# A helical minibinder against a Methanomicrobiales phage protein

The starting design is a 71-residue minibinder that lays its first and third helices against a phage protein from Methanomicrobiales. All structures and binding effects described here are computed, not measured.

Target: MLKPGSNDKKYYLTFTEDELEELLYHAEELVECFGLNDRIRKYKGKRPIGLYCWDIEALYEVYSHILKSDYEGLYKDKESPCCLAMQSLVNKLKKHMDLAFSDY

Starting binder: PSEATKKELKKIKKGFKELYDNAENMSEEELKAKVEEMKKVTSEELLGLFLIFAKQLFKYYNFYLAQKKNQ

Predicted complex (target, then binder):
């Protein structure tokens, strides 16, 4: 497990417009994790966002749970644009999380 | 989320923020006890998310704050 710190490696992620919409919509479901919730809420999507591996892990855990549980009922239609975007977002987070942790 | 779910989620997040703010002055046992109190009043709808938040809090505590306290 990487420890939080200013000298740890940042990973720079980009998102499609559809992925960003899902990311921002659920930002209220993020909890304090070294300021992650604030960084996501303020992210405008114009440039890559710098995230630590624990940030990516936290995002993956929350967003995959939202998609899987679907407690809002948003993702019943698996072909809907929002569901496809959420699947794409979660897959991107998983990929980056796996890469970030592969060297540890 | 529904208005009731939004209110419960805000309460859960506020509770975890308070734990983050006070964790350096608490033992792991005290944190566990407080998290268990919060869990007992968490709806089944939000329990999965609650457990994720708890896991993240204890990662923060065990990896970061416990090391600082031992300096």
């Amino acid at each position: 497990m990487l420890k939080p710190g200013s000298n740890d490696k940042k990973y720079y992620l980009t998102f499609t417009e559809d992925e960003l919409e899902e990311l921002l919509y659920h930002a209220e479901e993020l909890v304090e994790c070294f300021g992650l919730n604030d960084r996501i809420r303020k992210y405008k999507g114009k440039r890559p966002i710098g995230l630590y591996c624990w940030d990516i892990e936290a995002l993956y855990e929350v967003y995959s749970h939202i998609l899987k549980s679907d407690y809002e009922g948003l993702y019943k239609d698996k072909e809907s644009p929002c569901c496809l975007a959420m699947q794409s977002l979660v897959n991107k987070l998983k990929k980056h999380m796996d890469l970030a942790f592969s060297d540890y | 989320p529904s208005e009731a779910t939004k209110k419960e989620l805000k309460k859960i997040k506020k509770g975890f923020k308070e734990l983050y703010d006070n964790a350096e002055n608490m033992s792991e046992e005290e944190l566990k006890a407080k998290v268990e109190e919060m869990k007992k009043v968490t709806s089944e709808e939000l329990l999965g998310l609650f457990l994720i938040f708890a896991k993240q809090l204890f990662k923060y505590y065990n990896f970061y704050l416990a090391q600082k306290k031992n300096q």

On binder helix 1, L9, K13 and K17 lie along the target's stretch from E28 to E32. On helix 3, F53 rests on the target's L30 and V31, while L49, I52 and Q56 cover a target helix carrying A58, E61, V62 and H65. The binder's K55 and K59 form salt bridges with target E61 and E57.

Each design mutates the running best, initially this binder, and its mutations are kept only if it wins the comparison.

## The two binding helices

The first design is K6R+Q56R. Binder K6, on helix 1, has no steady contact, and Q56, on helix 3, packs against target A58. The K6R+Q56R form is predicted to grip the target far more tightly, and becomes the running best. R6 forms a salt bridge with target E28, while R56 keeps A58 and hydrogen-bonds to the backbone of target W54. Arginine's reach and positive charge probably suit this acidic surface, though the credit cannot be divided between the mutations.

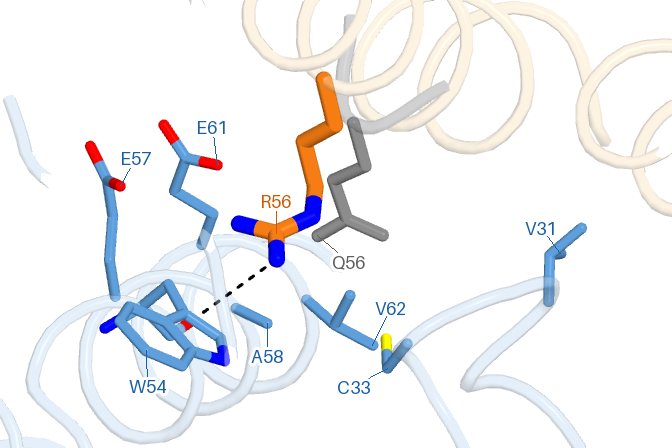
Q56R near target W54, E57, A58 and E61, with the old side chain gray, the new one orange and target residues blue. Each close-up shows one of several predicted models, with close polar atoms joined by dashes; the text counts only contacts that most of the models share.

Next comes Y20I+E45V+K55R. Y20, on binder helix 1, lies against target E32 and F34; on helix 3, E45 touches target Y71 and K55 pairs with target E61. If tested, this design should come out behind the running best. V45 and R55 keep their partners, but I20 loses F34 and only grazes E32. A short, branched side chain may be unable to replace the ring's broad surface.

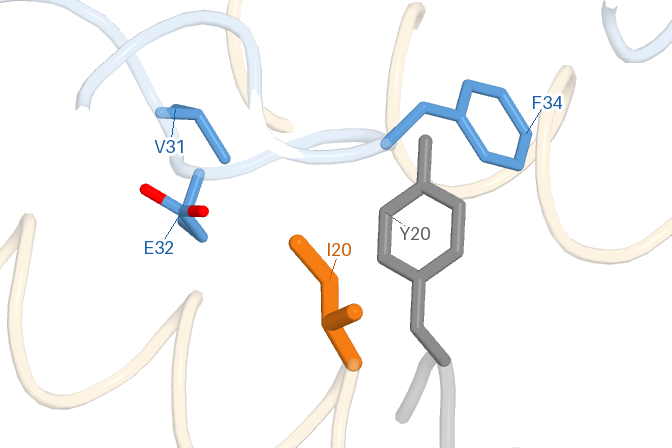
Y20I beside target V31, E32 and F34.

F53Y+F63Y adds hydroxyls to two rings on binder helix 3. F53 nestles among target L30, V31, E32, C33 and V62, and F63 touches target M1. The predicted effect is to weaken binding greatly. Y63 reaches target P4, G5 and W54. Y53 hydrogen-bonds to the backbone of target E29 but keeps only V31 of its old partners, suggesting that a hydroxyl fits this largely nonpolar site poorly.

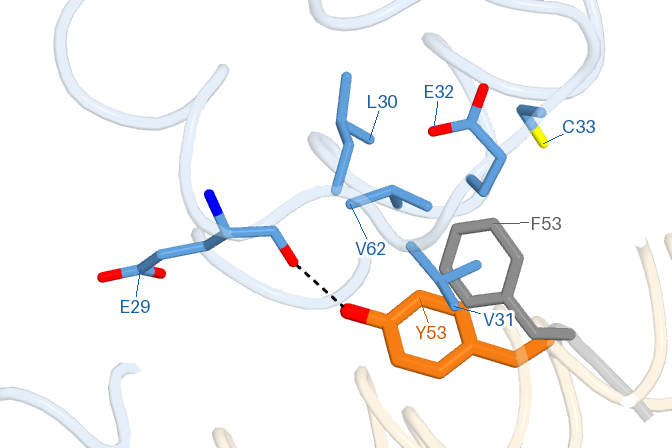
F53Y with target E29 through C33 and V62.

## The target's N-terminus and central helix

F63V shrinks the binder residue that touches target M1. It would seem to leave predicted affinity higher, and is carried forward. V63 has no steady contact, but the binder's Y20 and A23 now pack against target L2, and Y20 forms a backbone-to-backbone hydrogen bond with it. Removing the ring may let the target's N-terminus settle against helix 1.

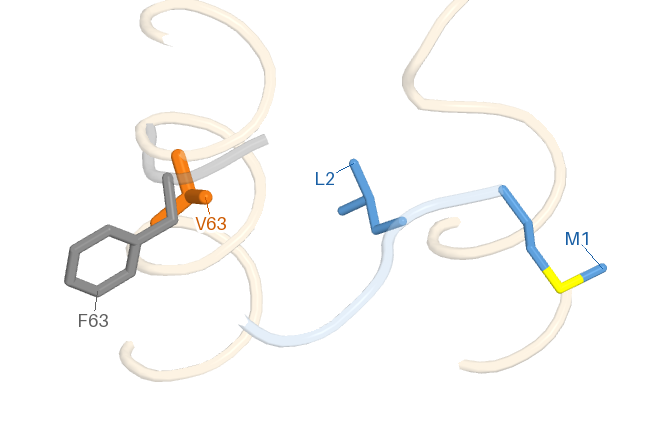
F63V near target M1 and L2.

In D21I+I52E, binder D21 starts out just brushing target M1, while I52 packs against target E61, V62 and H65. This form is expected to grip the target far less tightly, and no reliable bound arrangement emerges. Placing a carboxylate against a valine and beside a glutamate is plausibly costly, although D21I could also contribute.

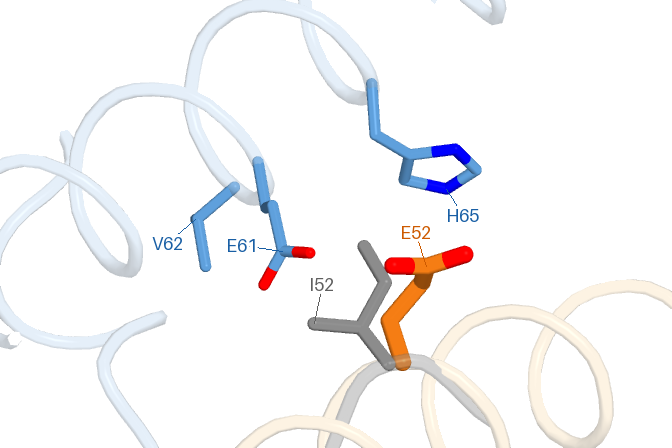
I52E, laid onto the earlier design's pose, with target E61, V62 and H65.

P1W+L9I+F16L changes the binder's tip and first helix. P1 touches target E72, L9 lies against target E28 and E29, and F16 rests on target V31. In a test, it should fall far behind the running best. The binder has no dependable placement, so contacts cannot show which mutation is responsible.

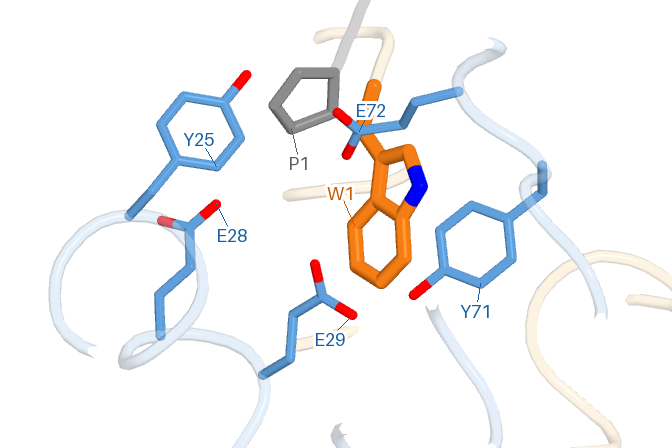
P1W near target Y25, E28, E29 and E72.

R56F+V63L+K69A lies entirely on binder helix 3. R56 currently bonds to the target's W54 backbone, packs on A58 and pairs with E61; V63 and K69 have no steady contacts. Together the mutations are predicted to strengthen binding, giving a new running best. F56 trades the polar bonds for packing across target E57, A58 and E61, while L63 and A69 stay out of steady contact. The ring probably covers alanine and the glutamates' carbon stems well, though the other mutations may help indirectly.

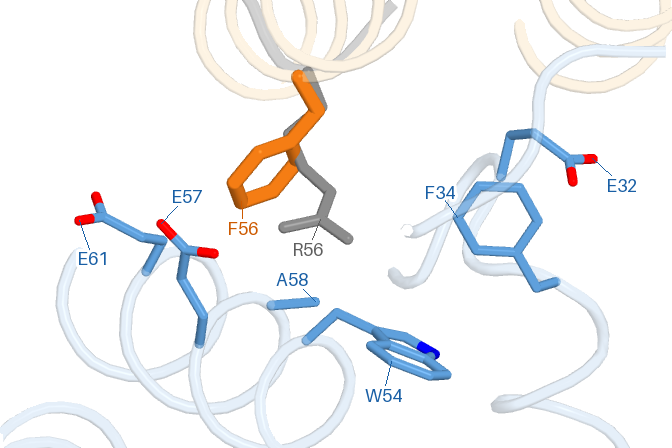
R56F with target W54, E57, A58 and E61.

## Around the target's L30 to F34 loop

F53Y+K55D alters the binder ring seated against this loop and target V62, along with the lysine paired with target E61. It would seem to leave computed affinity far lower. Y53 again bonds to the target's E29 backbone and loses E32, C33 and V62, while D55 makes no steady contact. Tyrosine's repeated loss of packing points to a poor fit, and aspartate probably adds repulsion from E61.

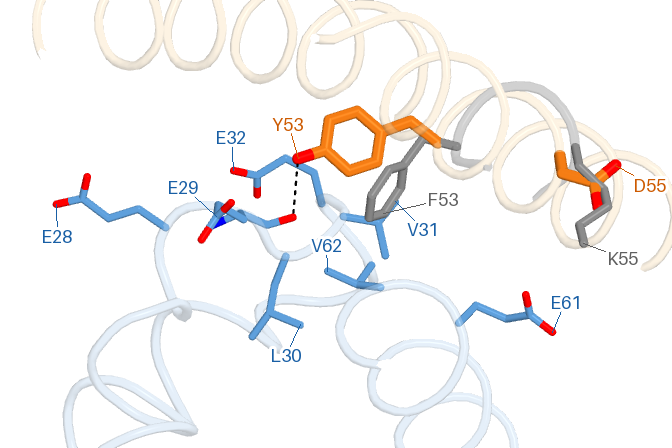
F53Y+K55D with target E29, L30, V31, E61 and V62.

Now consider Y20F+L57Y+Y61E. Binder Y20 bonds to the target's L2 backbone and packs on E32 and F34; on helix 3, L57 skims target L2 and Y61 packs against it. This form is modelled as holding the target far less tightly. F20 keeps only E32, and neither the new Y57 nor the binder's new E61 makes steady contact. Losing the hold on L2 is a likely cause. The lost hydrogen bond joined backbones, so any role for Y20's hydroxyl in it is indirect.

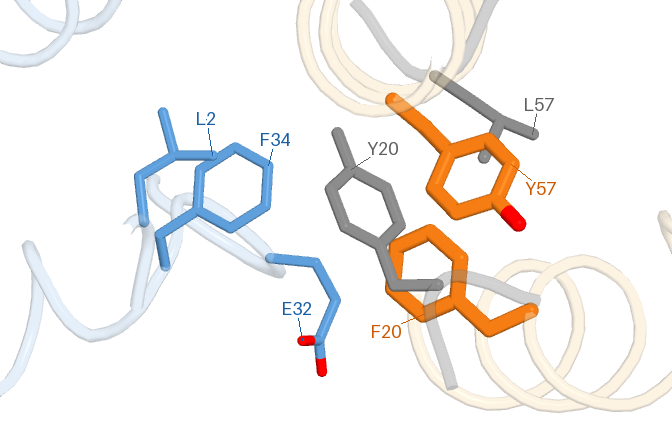
Y20F+L57Y near target L2, E32 and F34.

K13W+I52M+K59M touches both helices. Binder K13 bonds to the target's E28 backbone and packs on V31, I52 covers target E61, V62 and H65, and K59 pairs with target E57. If tested, it should trail the running best by a wide margin. No trustworthy complex is predicted. Removing two positive charges that face an acidic target is a reasonable explanation, but no mutation is isolated.

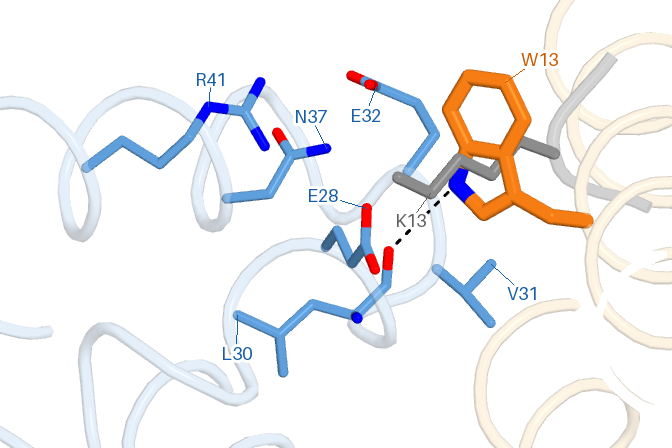
K13W near target E28, L30, V31 and E32.

## The rim, from target L2 to E72

E45L replaces the glutamate on binder helix 3 that lies against target Y71. Its predicted effect is to weaken binding sharply, leaving no credible docked structure. The contacts do not explain this, since valine here kept the Y71 contact earlier, albeit in a design that also lost ground.

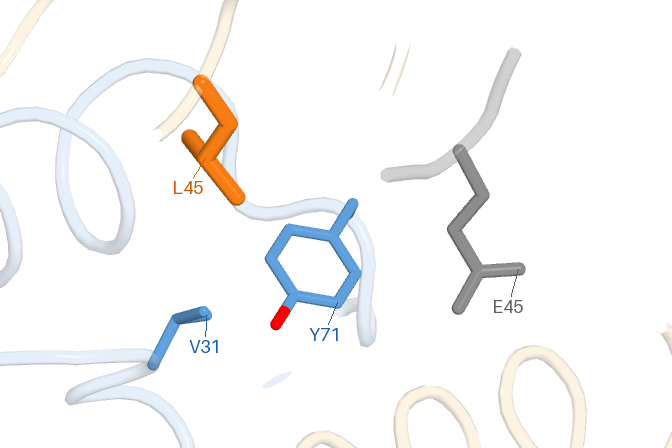
E45L, laid onto the earlier design's pose, with target V31 and Y71.

In R6L+F16V+Y60M, the outgoing binder residues are R6, paired with target E28; F16, resting on target V31; and Y60, against target L2, P4 and F34. The combination appears to leave predicted affinity lower. V16 and M60 keep their partners and add target E32 and K3, respectively. L6 still touches E28 but cannot form a salt bridge, and binder Y20 loses its bond to target L2. These polar losses may outweigh the added contacts.

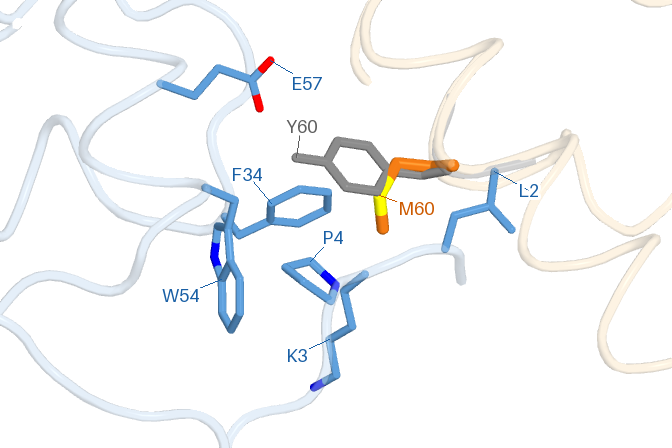
Y60M with target L2, K3, P4 and F34.

R6K+K13I+K59N changes three basic binder residues: R6 pairs with target E28, K13 holds that residue's backbone and V31, and K59 pairs with target E57. This form is expected to grip far more loosely. The binder shifts, with K6 pairing with target E72, I13 touching target E29, and N59 lacking a steady partner. The original side chains probably help fix the helices in register.

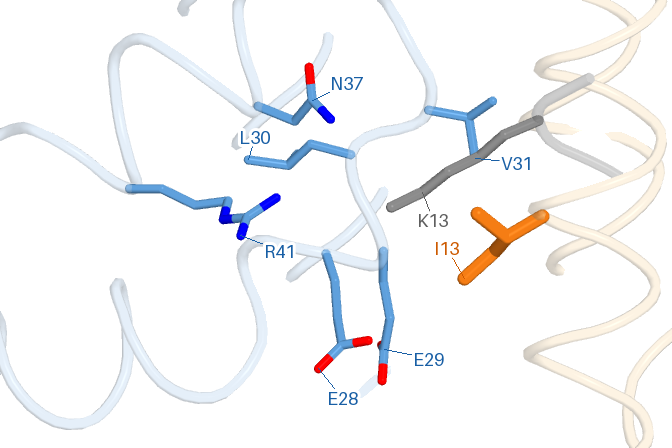
K13I near target E28, E29, L30 and V31.

P1H+L9P returns to the binder's tip, where P1 packs against target Y25, E28 and E72, and to L9, now only lightly touching target E28, E29 and V31. If tested, it should land well behind the running best, by a large margin. The binder moves: H1 meets target Y25, L74 and C82, P9 grazes E29 and Y71, and the binder's R6 loses its salt bridge. Proline lacks the backbone NH that a helix needs, so it may distort helix 1.

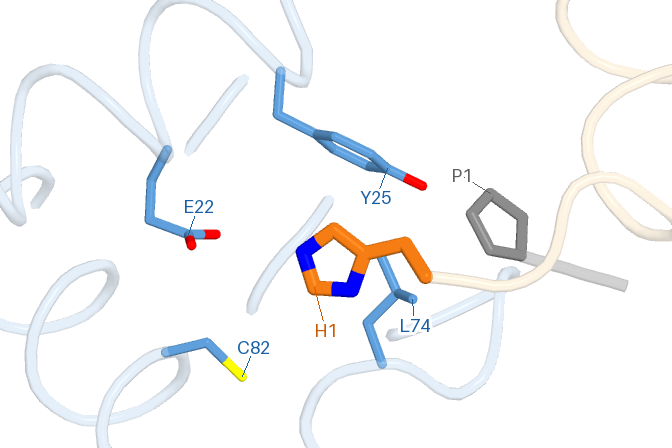
P1H, with the old binder laid onto the new pose, near target Y25, L74 and C82.

## The binder residues facing target M1, L2 and V31

D21N+Y64P changes binder D21, which brushes target M1, and Y64, which packs against target L2 from helix 3. The computed effect is to weaken binding severely. Neither new residue makes steady contact, the binder shifts, and its Y20 loses the bond to L2. Proline probably both removes a packing surface and disturbs the helix.

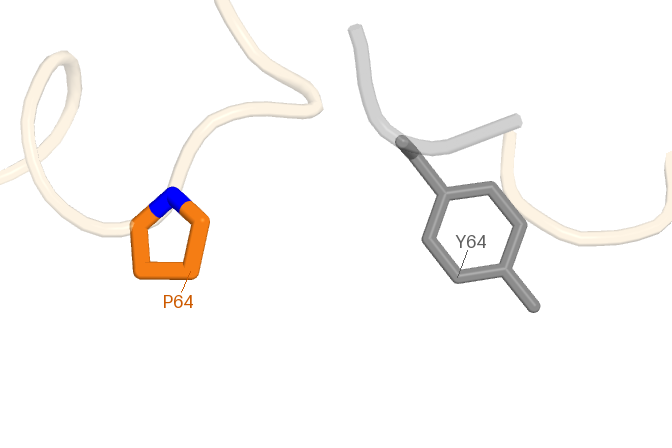
Y64P, with the old binder laid onto the new pose and no target residue close enough to draw.

I12F+L57A enlarges binder I12, which rests on target V31, and trims L57, which skims target L2. It would seem to leave predicted affinity lower. Both positions keep those contacts, but the binder's F16 moves from V31 to E32, and K13 swaps the E28 backbone for bonds to V31 and E32. The larger ring may crowd its neighbors around V31, though L57A could share responsibility.

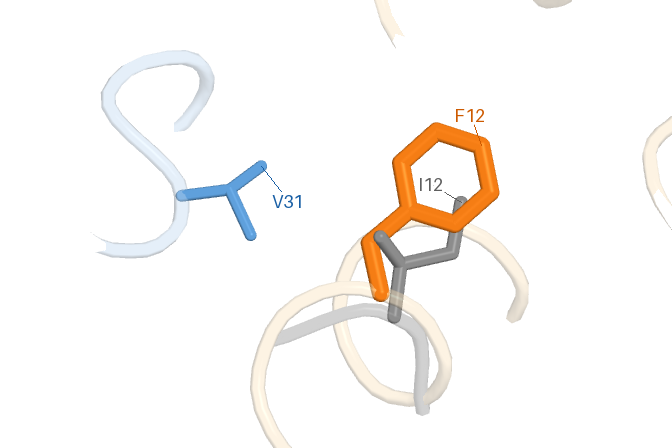
I12F against target V31.

## What the target asks of a binder

The best design overall is the one reached with R56F+V63L+K69A. It differs from the start by K6R+Q56F+F63L+K69A and is predicted to bind far better, with a confidently modelled interface.

Final binder: PSEATRKELKKIKKGFKELYDNAENMSEEELKAKVEEMKKVTSEELLGLFLIFAKFLFKYYNLYLAQKANQ

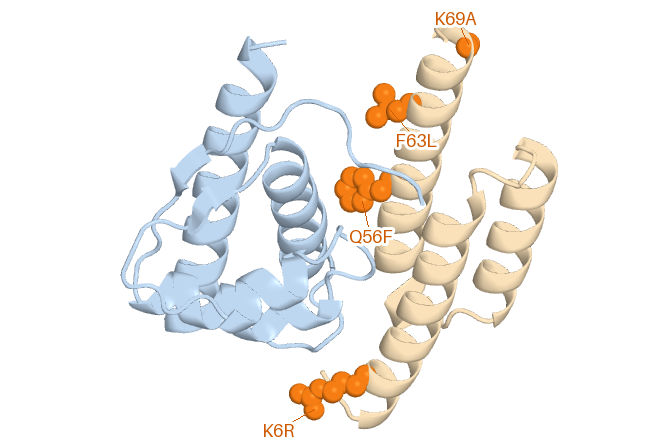
The whole final complex, with the target pale blue, the binder pale orange and side chains that differ from the start as orange spheres.

The predictions favor a nonpolar center. Binder I12, F16, L49 and F53 surround target V31, while I52 and F56 cover the target helix from E57 to H65. Tyrosines at binder positions 20, 60, 61 and 64 gather around target L2, with Y20 and Y60 also reaching F34. Position 63 does better with valine than phenylalanine, and ends as leucine.

Around that center, they favor long, positive side chains: binder R6 and K13 at target E28, K55 at target E61, and K59 at target E57.

They disfavor tyrosine at binder position 53, acids at 52 or 55, proline within the binding helices, and leucine in place of E45. Only F63V and E45L were tried alone, so the other preferences are inferences from combined mutations.